The target is phosphoribosylglycinamide formyltransferase 1 from Aspergillus.

Target sequence: MDAPIRLTVLISGNGSNLQTVIDQTAAGELSVNIVRVLSNRKDAFGLERARRADIPIHYHNLVRYKKQHPATPEGIQAAREEYDAELARLVLADSPEMVACLGFMHVLSPRFLEPLERAKVKIINLHPALPGAFNGAVCSLSSPCCILPDYVY

Starting nanobody, numbered sequentially along the chain: QVQLQESGGGLVQAGDSLRLSCAASGRTLRILMLGWFRQAPGKEREFVAGIMLLLGMTHYADFVKGRFTISRDNVKNTVYLQMNSLKPEDTAVYYCAASSDFGRLDDPEDYDYWGQGTQVTVSS

Co-folded model of the target and the binder:
């Protein structure tokens, strides 16, 4: 009997897609275990959806990193890179097989992508890359769909 | 391993509808993608339609133009292709495919398991 796929979900908002996945797993339609939901926004309602489903949650606060750096383009970039490196560590601590970005509005850098690739953890972004089309956008260093700002929003 | 069995093919007239089915059987498989491909004589296999089981998201080849619909039984590992408004150029062997990993729905190299195919012939 195979165990369900260990999935970490990243969100920024309402979490309606997260709720759909929660419902799919409860109905036996998808063999997935959501091991944690992480948000870059403290007020994301998707965190409450996860809590109600007894899924561990975590809020990863970017403001703290920005305060450690000058308010310059270079300082902002360094803060985002440190944020991404710690986010990768937090995600990998749960030993997920896959990561799904479901309404996650933070653009992920190589500081997130590289550790996950080394751990062979696949990242999928389920936002349409362009209006009207979806084609299983798998994010990697060679296909950095999560790095391109136009695709996150 | 996983066995995929297509059914529902046959000879029909242009404008007719046909529903293909693909039943997956086998042990302990975590299927995440299901797809339909086709191959006409003398041509390479081409993508028709795919479904990503996470969120049930679908993708269609441009030539489908709303005529075909991929779906699945939510509990069983069975995928369907409803084909409406069939044209002679839809004549092909239709293959069901499955993967236990995320990938591109339209890339045959991202599918691990393939059925034997079912013939669809559309006469004018």
């Amino acid at each position: 009997m195979d165990a369900p796929i260990r999935l970490t979900v990243l969100i920024s908002g309402n979490g309606s897609n997260l709720q759909t996945v929660i419902d799919q797993t409860a109905a036996g339609e998808l063999s997935v275990n959501i091991v944690r939901v992480l948000s870059n926004r403290k007020d994301a309602f998707g965190l409450e959806r996860a809590r109600r489903a007894d899924i561990p949650i975590h809020y990863h606060n970017l403001v703290r990193y920005k305060k450690q750096h000058p308010a310059t383009p270079e300082g902002i970039q360094a803060a985002r890179e440190e944020y991404d490196a710690e986010l990768a560590r937090l995600v990998l601590a749960d030993s997920p097989e896959m990561v799904a970005c479901l309404g996650f509005m933070h653009v992920l850098s190589p500081r997130f992508l590289e550790p996950l690739e080394r751990a062979k953890v696949k990242i999928i972004n389920l936002h349409p890359a362009l209006p009207g089309a979806f084609n299983g956008a798998v994010c990697s260093l060679s296909s950095p769909c999560c790095i391109l700002p136009d695709y996150v929003y | 391993q996983v066995q995929l069995q297509e059914s529902g093919g046959g000879l029909v007239q242009a404008g007719d509808s046909l529903r293909l089915s693909c039943a997956a059987s086998g042990r302990t498989l975590r299927i995440l993608m299901l797809g339909w491909f086709r191959q006409a004589p003398g041509k390479e296999r081409e993508f028709v339609a795919g479904i990503m089981l996470l969120l049930g998201m679908t993708h269609y080849a441009d030539f489908v133009k709303g005529r075909f619909t991929i779906s699945r039984d939510n509990v069983k590992n069975t995928v369907y292709l409803q084909m409406n408004s069939l044209k002679p150029e839809d004549t092909a062997v239709y293959y069901c495919a499955a993967s236990s990993d995320f990938g591109r729905l339209d890339d045959p190299e991202d599918y691990d398991y393939w059925g034997q195919g079912t013939q669809v012939t559309v006469s004018s």

Every structure and change in binding described here is computed by a model, not measured.

What happens when the binder's CDR2 takes on a negative charge through L54->D?

Result: Predicted affinity falls sharply. The binder's L54 rests against the target's V21 and L126, whereas the aspartate candidate has no reliable placement on the target. Burying a charge among these hydrophobic side chains is probably costly. The starting sequence remains the working design.

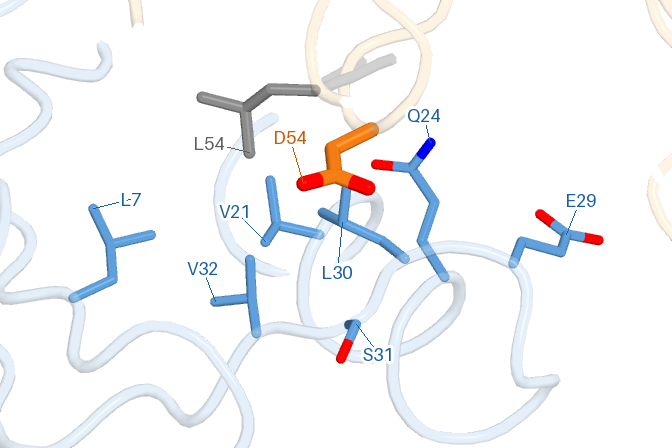
L54->D, overlaid on the earlier pose near target V21, Q24 and L30, with the old side chain gray, the new one orange and target residues blue. In every panel, a dashed line is a polar contact in that particular model; a bond that most other predictions lack is treated as absent in the text.

How does the binder fare with L54->W together with F102->I in CDR3?

Result: It is expected to be a much weaker binder, and the model cannot place it with confidence. Tryptophan is far bulkier than L54, while isoleucine removes the ring that binder F102 lays against target M98 and I124. Either swap could be responsible, and neither is kept.

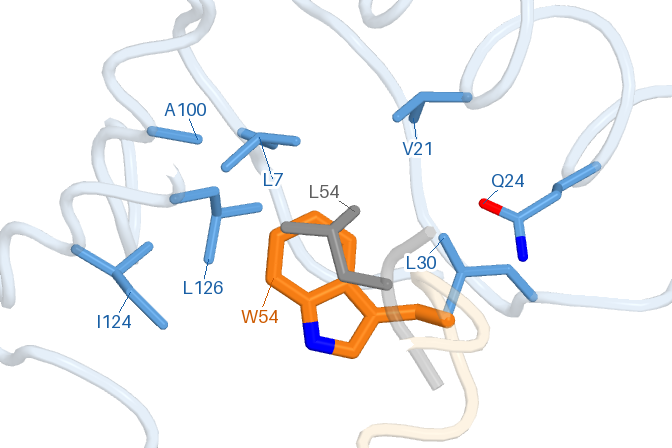
L54->W, overlaid on the earlier pose near target V21, I124 and L126.

What about the neighboring swaps L54->I and L55->G?

Result: Predicted affinity falls, and the pose is uncertain. Binder L55 normally touches N17, T20 and V21 on a target helix, plus L126 on a strand. Glycine has no side chain to fill that space, a plausible cost, though this candidate cannot separate the two swaps. Both are dropped.

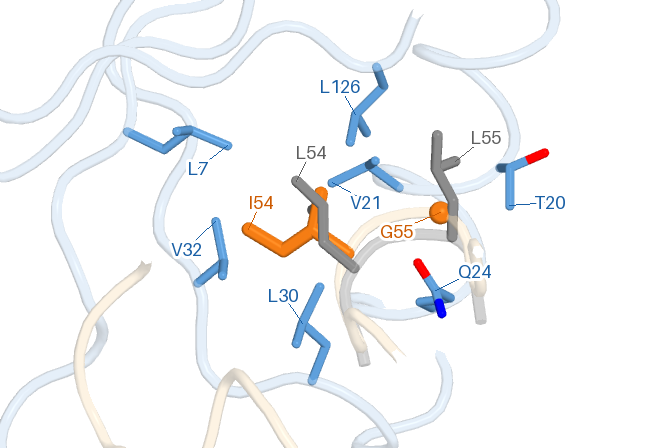
L54->I and L55->G beside target T20, V21, Q24 and L126.

Does adding a methyl group in CDR2, with G56->A, make a difference?

Result: Yes, predicted affinity rises. Like glycine, alanine only grazes target Q24, so the local contacts do not explain the gain. Elsewhere, binder L29 picks up packing against target D2 and S31. Alanine may steady the loop by limiting backbone freedom. This candidate becomes the working design.

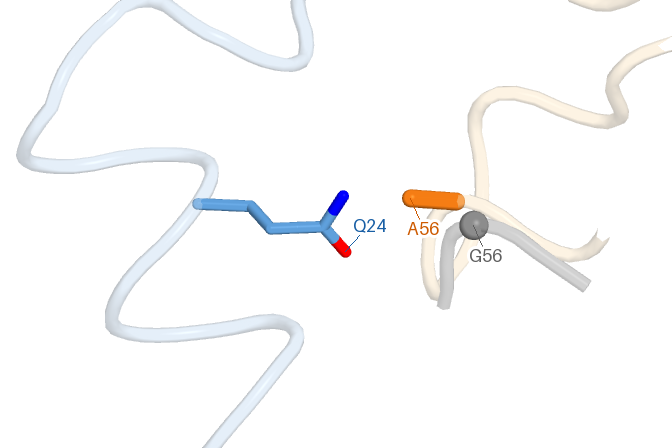
G56->A next to target Q24.

Can a polar side chain of similar size stand in for leucine, as in L55->N?

Result: The candidate is expected to bind far more weakly. Leucine's fit between the target helix and L126 gives way to no dependable pose. An amide is probably a poor partner for V21 and L126, which offer it no side-chain hydrogen bonds. L55 stays.

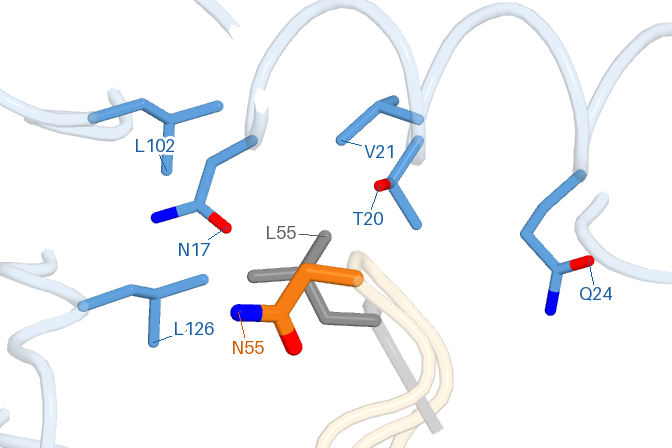
L55->N among target N17, T20, V21 and L126.

What does an aromatic ring with a hydroxyl do, in L54->Y?

Result: Predicted affinity drops steeply, and the binder shifts position. Residue 54 leaves target V21 and L126 to lie against D2, I5 and S31, hydrogen bonding to D2 and, backbone to backbone, to S31. Binder L29 loses its packing on D2 and S31, and L32 loses I5. The ring seems too large for the original site, and the new bonds apparently cannot compensate. The swap is discarded.

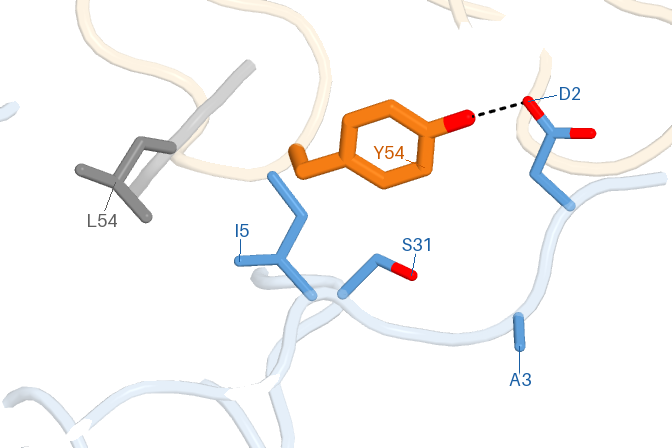
L54->Y near target D2, A3, I5 and S31, with the old binder overlaid on the new pose.

How does a positive charge in CDR2, L53->R, play out?

Result: A much weaker binder is predicted. Binder L53 hydrogen bonds through its backbone to target Q24; arginine loses that bond and leans on target L30. Binder R27 gains contact with D2 and M57 with G136, but L29 loses D2 and S31, and framework R72 loses its bond to the target's E29 backbone. The long side chain may disturb how the loop sits. L53 is retained.

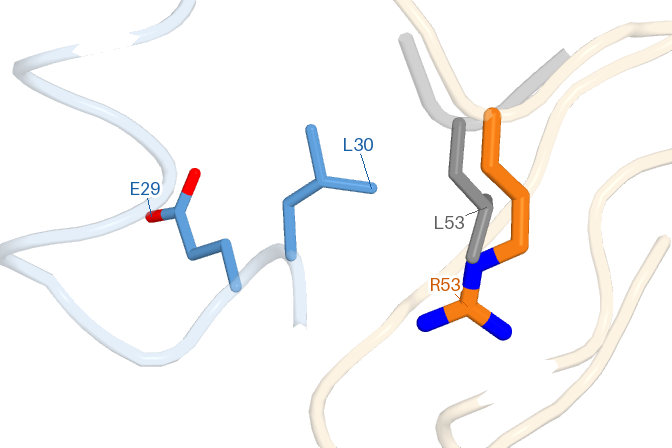
L53->R beside target E29 and L30.

What follows from trading leucine for an amide in CDR1, with L29->N?

Result: Predicted affinity rises substantially. Leucine only packs against target D2, A3 and S31. Asparagine packs against M1 and D2 and also hydrogen bonds to the D2 backbone and to S31. These loops offer polar partners that leucine cannot use, which likely explains the gain. The working design now carries N29 and A56.

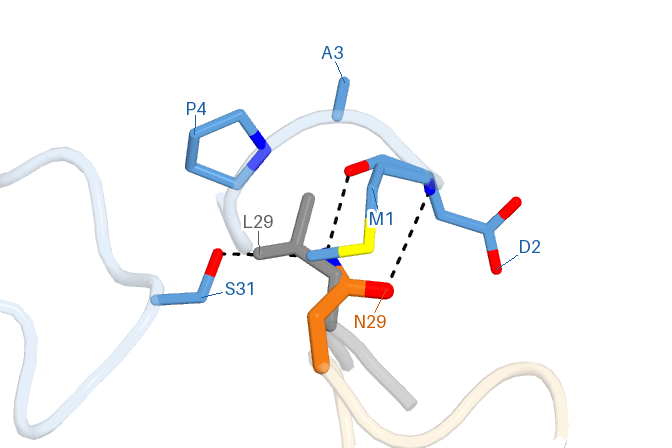
L29->N beside target M1, D2, A3 and S31.

What if R30->Y in CDR1 is combined with L54->I?

Result: Expected binding weakens greatly. Binder R30 forms a salt bridge with target E97, bonds to the A3 backbone and packs on D2 and I5. Tyrosine gives up the salt bridge, bonding to the D2 backbone and touching D2 and A3. Residue 54 trades target V21 and L126 for L30. Binder R27 gains contact with D2, but N29 and R72 lose hydrogen bonds to the target backbone and L32 loses M98. The missing charge pair is a reasonable suspect, though it is not isolated. Neither swap is adopted.

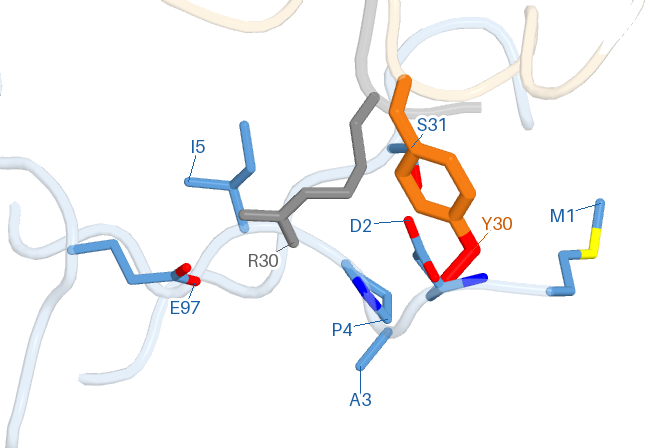
R30->Y near target D2, A3, I5 and E97.

How do L55->D and the CDR3 swap R104->Q work together?

Result: Predicted affinity falls a long way, with no trustworthy pose. Binder R104 has no consistent target contact, while L55 is closely packed against the helix and L126. A charge at 55 is therefore the likelier problem, in line with the asparagine candidate, but R104->Q may contribute. The working design is unchanged.

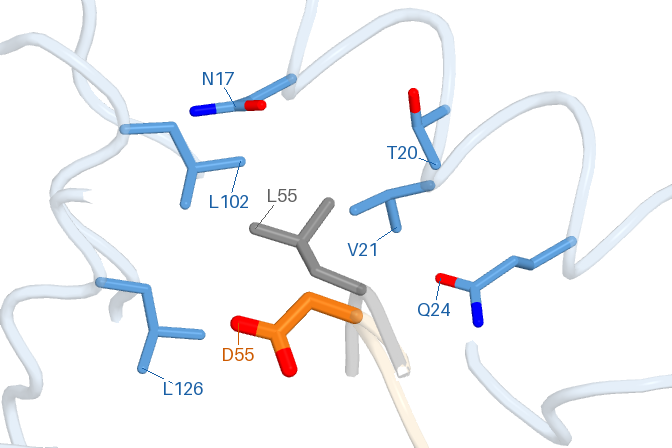
L55->D, overlaid on the earlier pose among target N17, T20, V21 and L126.

Does a hydroxyl matter at position 56, with A56->S?

Result: Predicted affinity holds about level. Serine turns alanine's glancing contact with target Q24 into a hydrogen bond. Such a bond may do little more than replace bonds to water. The working design keeps A56.

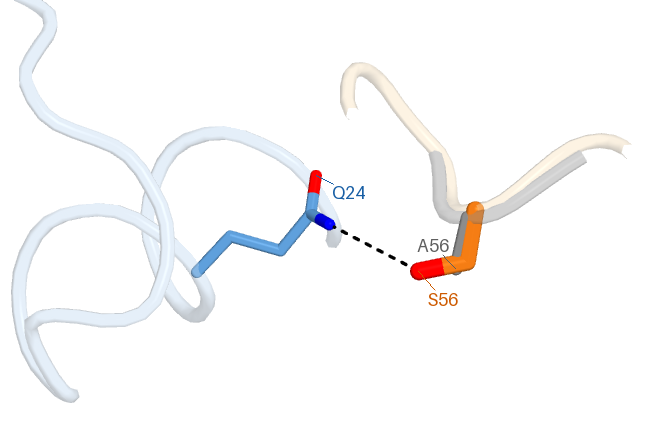
A56->S next to target Q24.

And if L54->Y and A56->S are made together?

Result: This candidate is expected to be a far weaker binder. Its pose is too uncertain to show what replaces L54's packing on target V21 and L126. Since serine alone is neutral and tyrosine alone is strongly unfavorable, the tyrosine probably accounts for the loss. The pair is set aside.

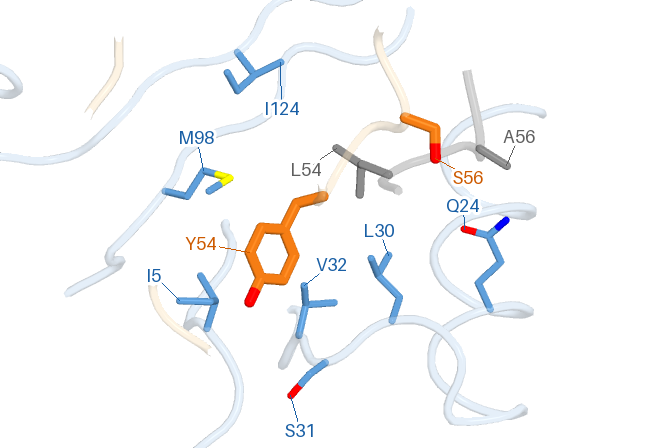
L54->Y and A56->S near target I5, Q24, L30 and M98.

What does a polar side chain do further along CDR1, in L32->Q?

Result: Predicted affinity falls. Binder L32 spans I5 and M98, hydrophobic residues on target strands, while glutamine keeps only I5. Its amide seems less suited to this nonpolar patch, and L32 stays.

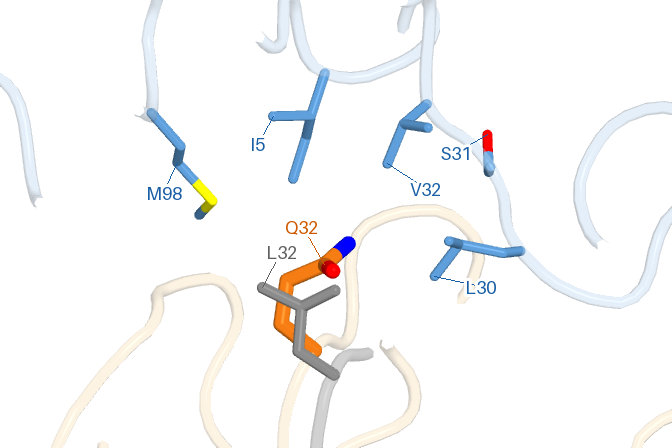
L32->Q near target I5 and M98.

What is the effect of proline in CDR2, through A56->P?

Result: A large loss of affinity is predicted. The alanine design brushes target Q24, but the proline candidate has no clear pose. Proline restricts backbone angles and lacks an amide hydrogen, so it may distort the turn that presents L54 and L55. It is not carried forward.

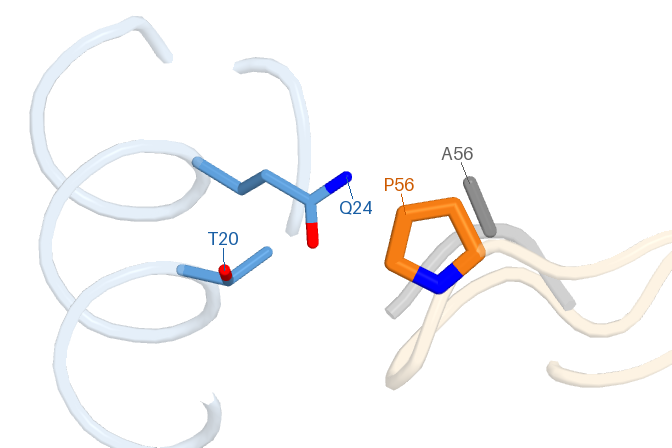
A56->P near target T20 and Q24.

What comes of pairing M52->W in CDR2 with A56->S?

Result: The candidate is expected to be a stronger binder. In the working design, M52 has no lasting target contact, whereas tryptophan lies across target I124, F134, G136 and A137. S56 bonds to Q24, and binder L54 loses contact with L126. Because A56->S alone changes little, the gain probably comes from the broad ring covering this nonpolar surface. Both swaps enter the working design.

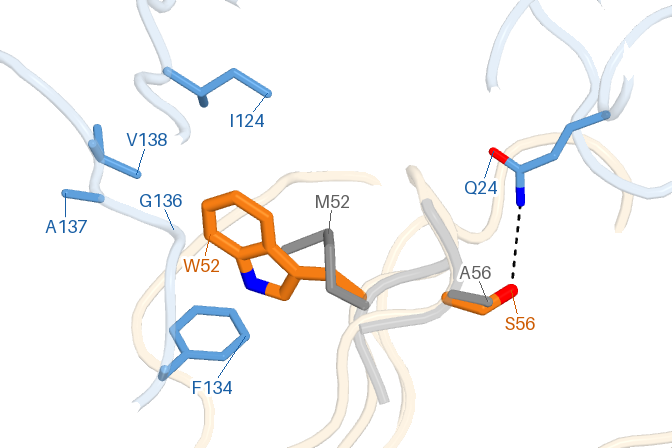
M52->W and A56->S with target Q24, I124, F134, G136 and A137.

How does L54->I behave on its own in this background?

Result: Predicted affinity is essentially unchanged. Leucine touches target V21, and isoleucine adds L30 and I124. Binder W52 gains V138, while S56 loses its bond to Q24. The site appears to accept either aliphatic shape here, which hints that the partner swaps drove the earlier losses with I54, although the backgrounds differ. L54 is kept.

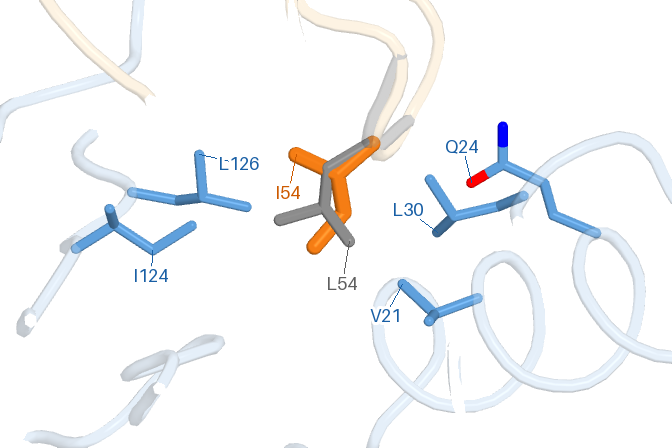
L54->I near target V21, L30 and I124.

The best design overall carries L29->N, M52->W and G56->S, the last reached by way of alanine. It has a confidently modelled interface and is predicted to bind much more strongly than the starting nanobody.

Final sequence: QVQLQESGGGLVQAGDSLRLSCAASGRTNRILMLGWFRQAPGKEREFVAGIWLLLSMTHYADFVKGRFTISRDNVKNTVYLQMNSLKPEDTAVYYCAASSDFGRLDDPEDYDYWGQGTQVTVSS

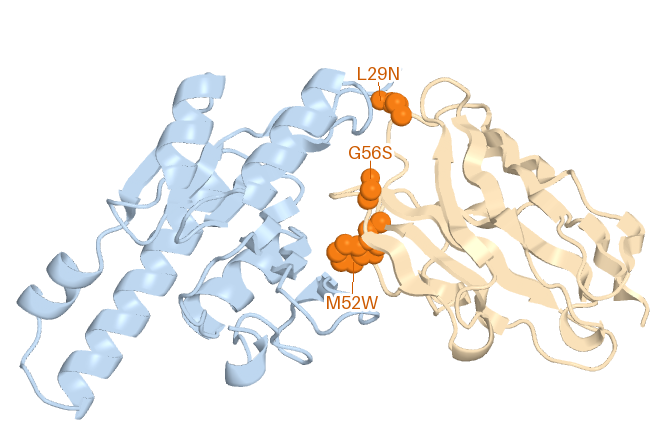
The final complex, with the target pale blue, the binder pale orange and side chains that differ from the start as orange spheres.

Against this target, the predictions favor a hydrophobic center with well-placed polar contacts around it. In the binder's CDR2, position 55 suits leucine against the target helix and L126, and position 54 suits leucine or, alongside W52, isoleucine against V21. Position 52 favors tryptophan over target I124 and F134. L53 is best left to bond to Q24 through its backbone, and position 56 prefers a small alanine or serine.

In CDR1, the predictions favor asparagine at 29 to hydrogen bond near the target's N-terminus, and leucine at 32 against I5 and M98. The binder's R30 and D101 form salt bridges with target E97 and K122, and F102 covers M98 and I124. These seem worth preserving, though none is tested alone.

The choices to avoid, by these predictions, are charge or large rings at 54, polar side chains and probably glycine at 55, arginine at 53, proline at 56 and glutamine at 32.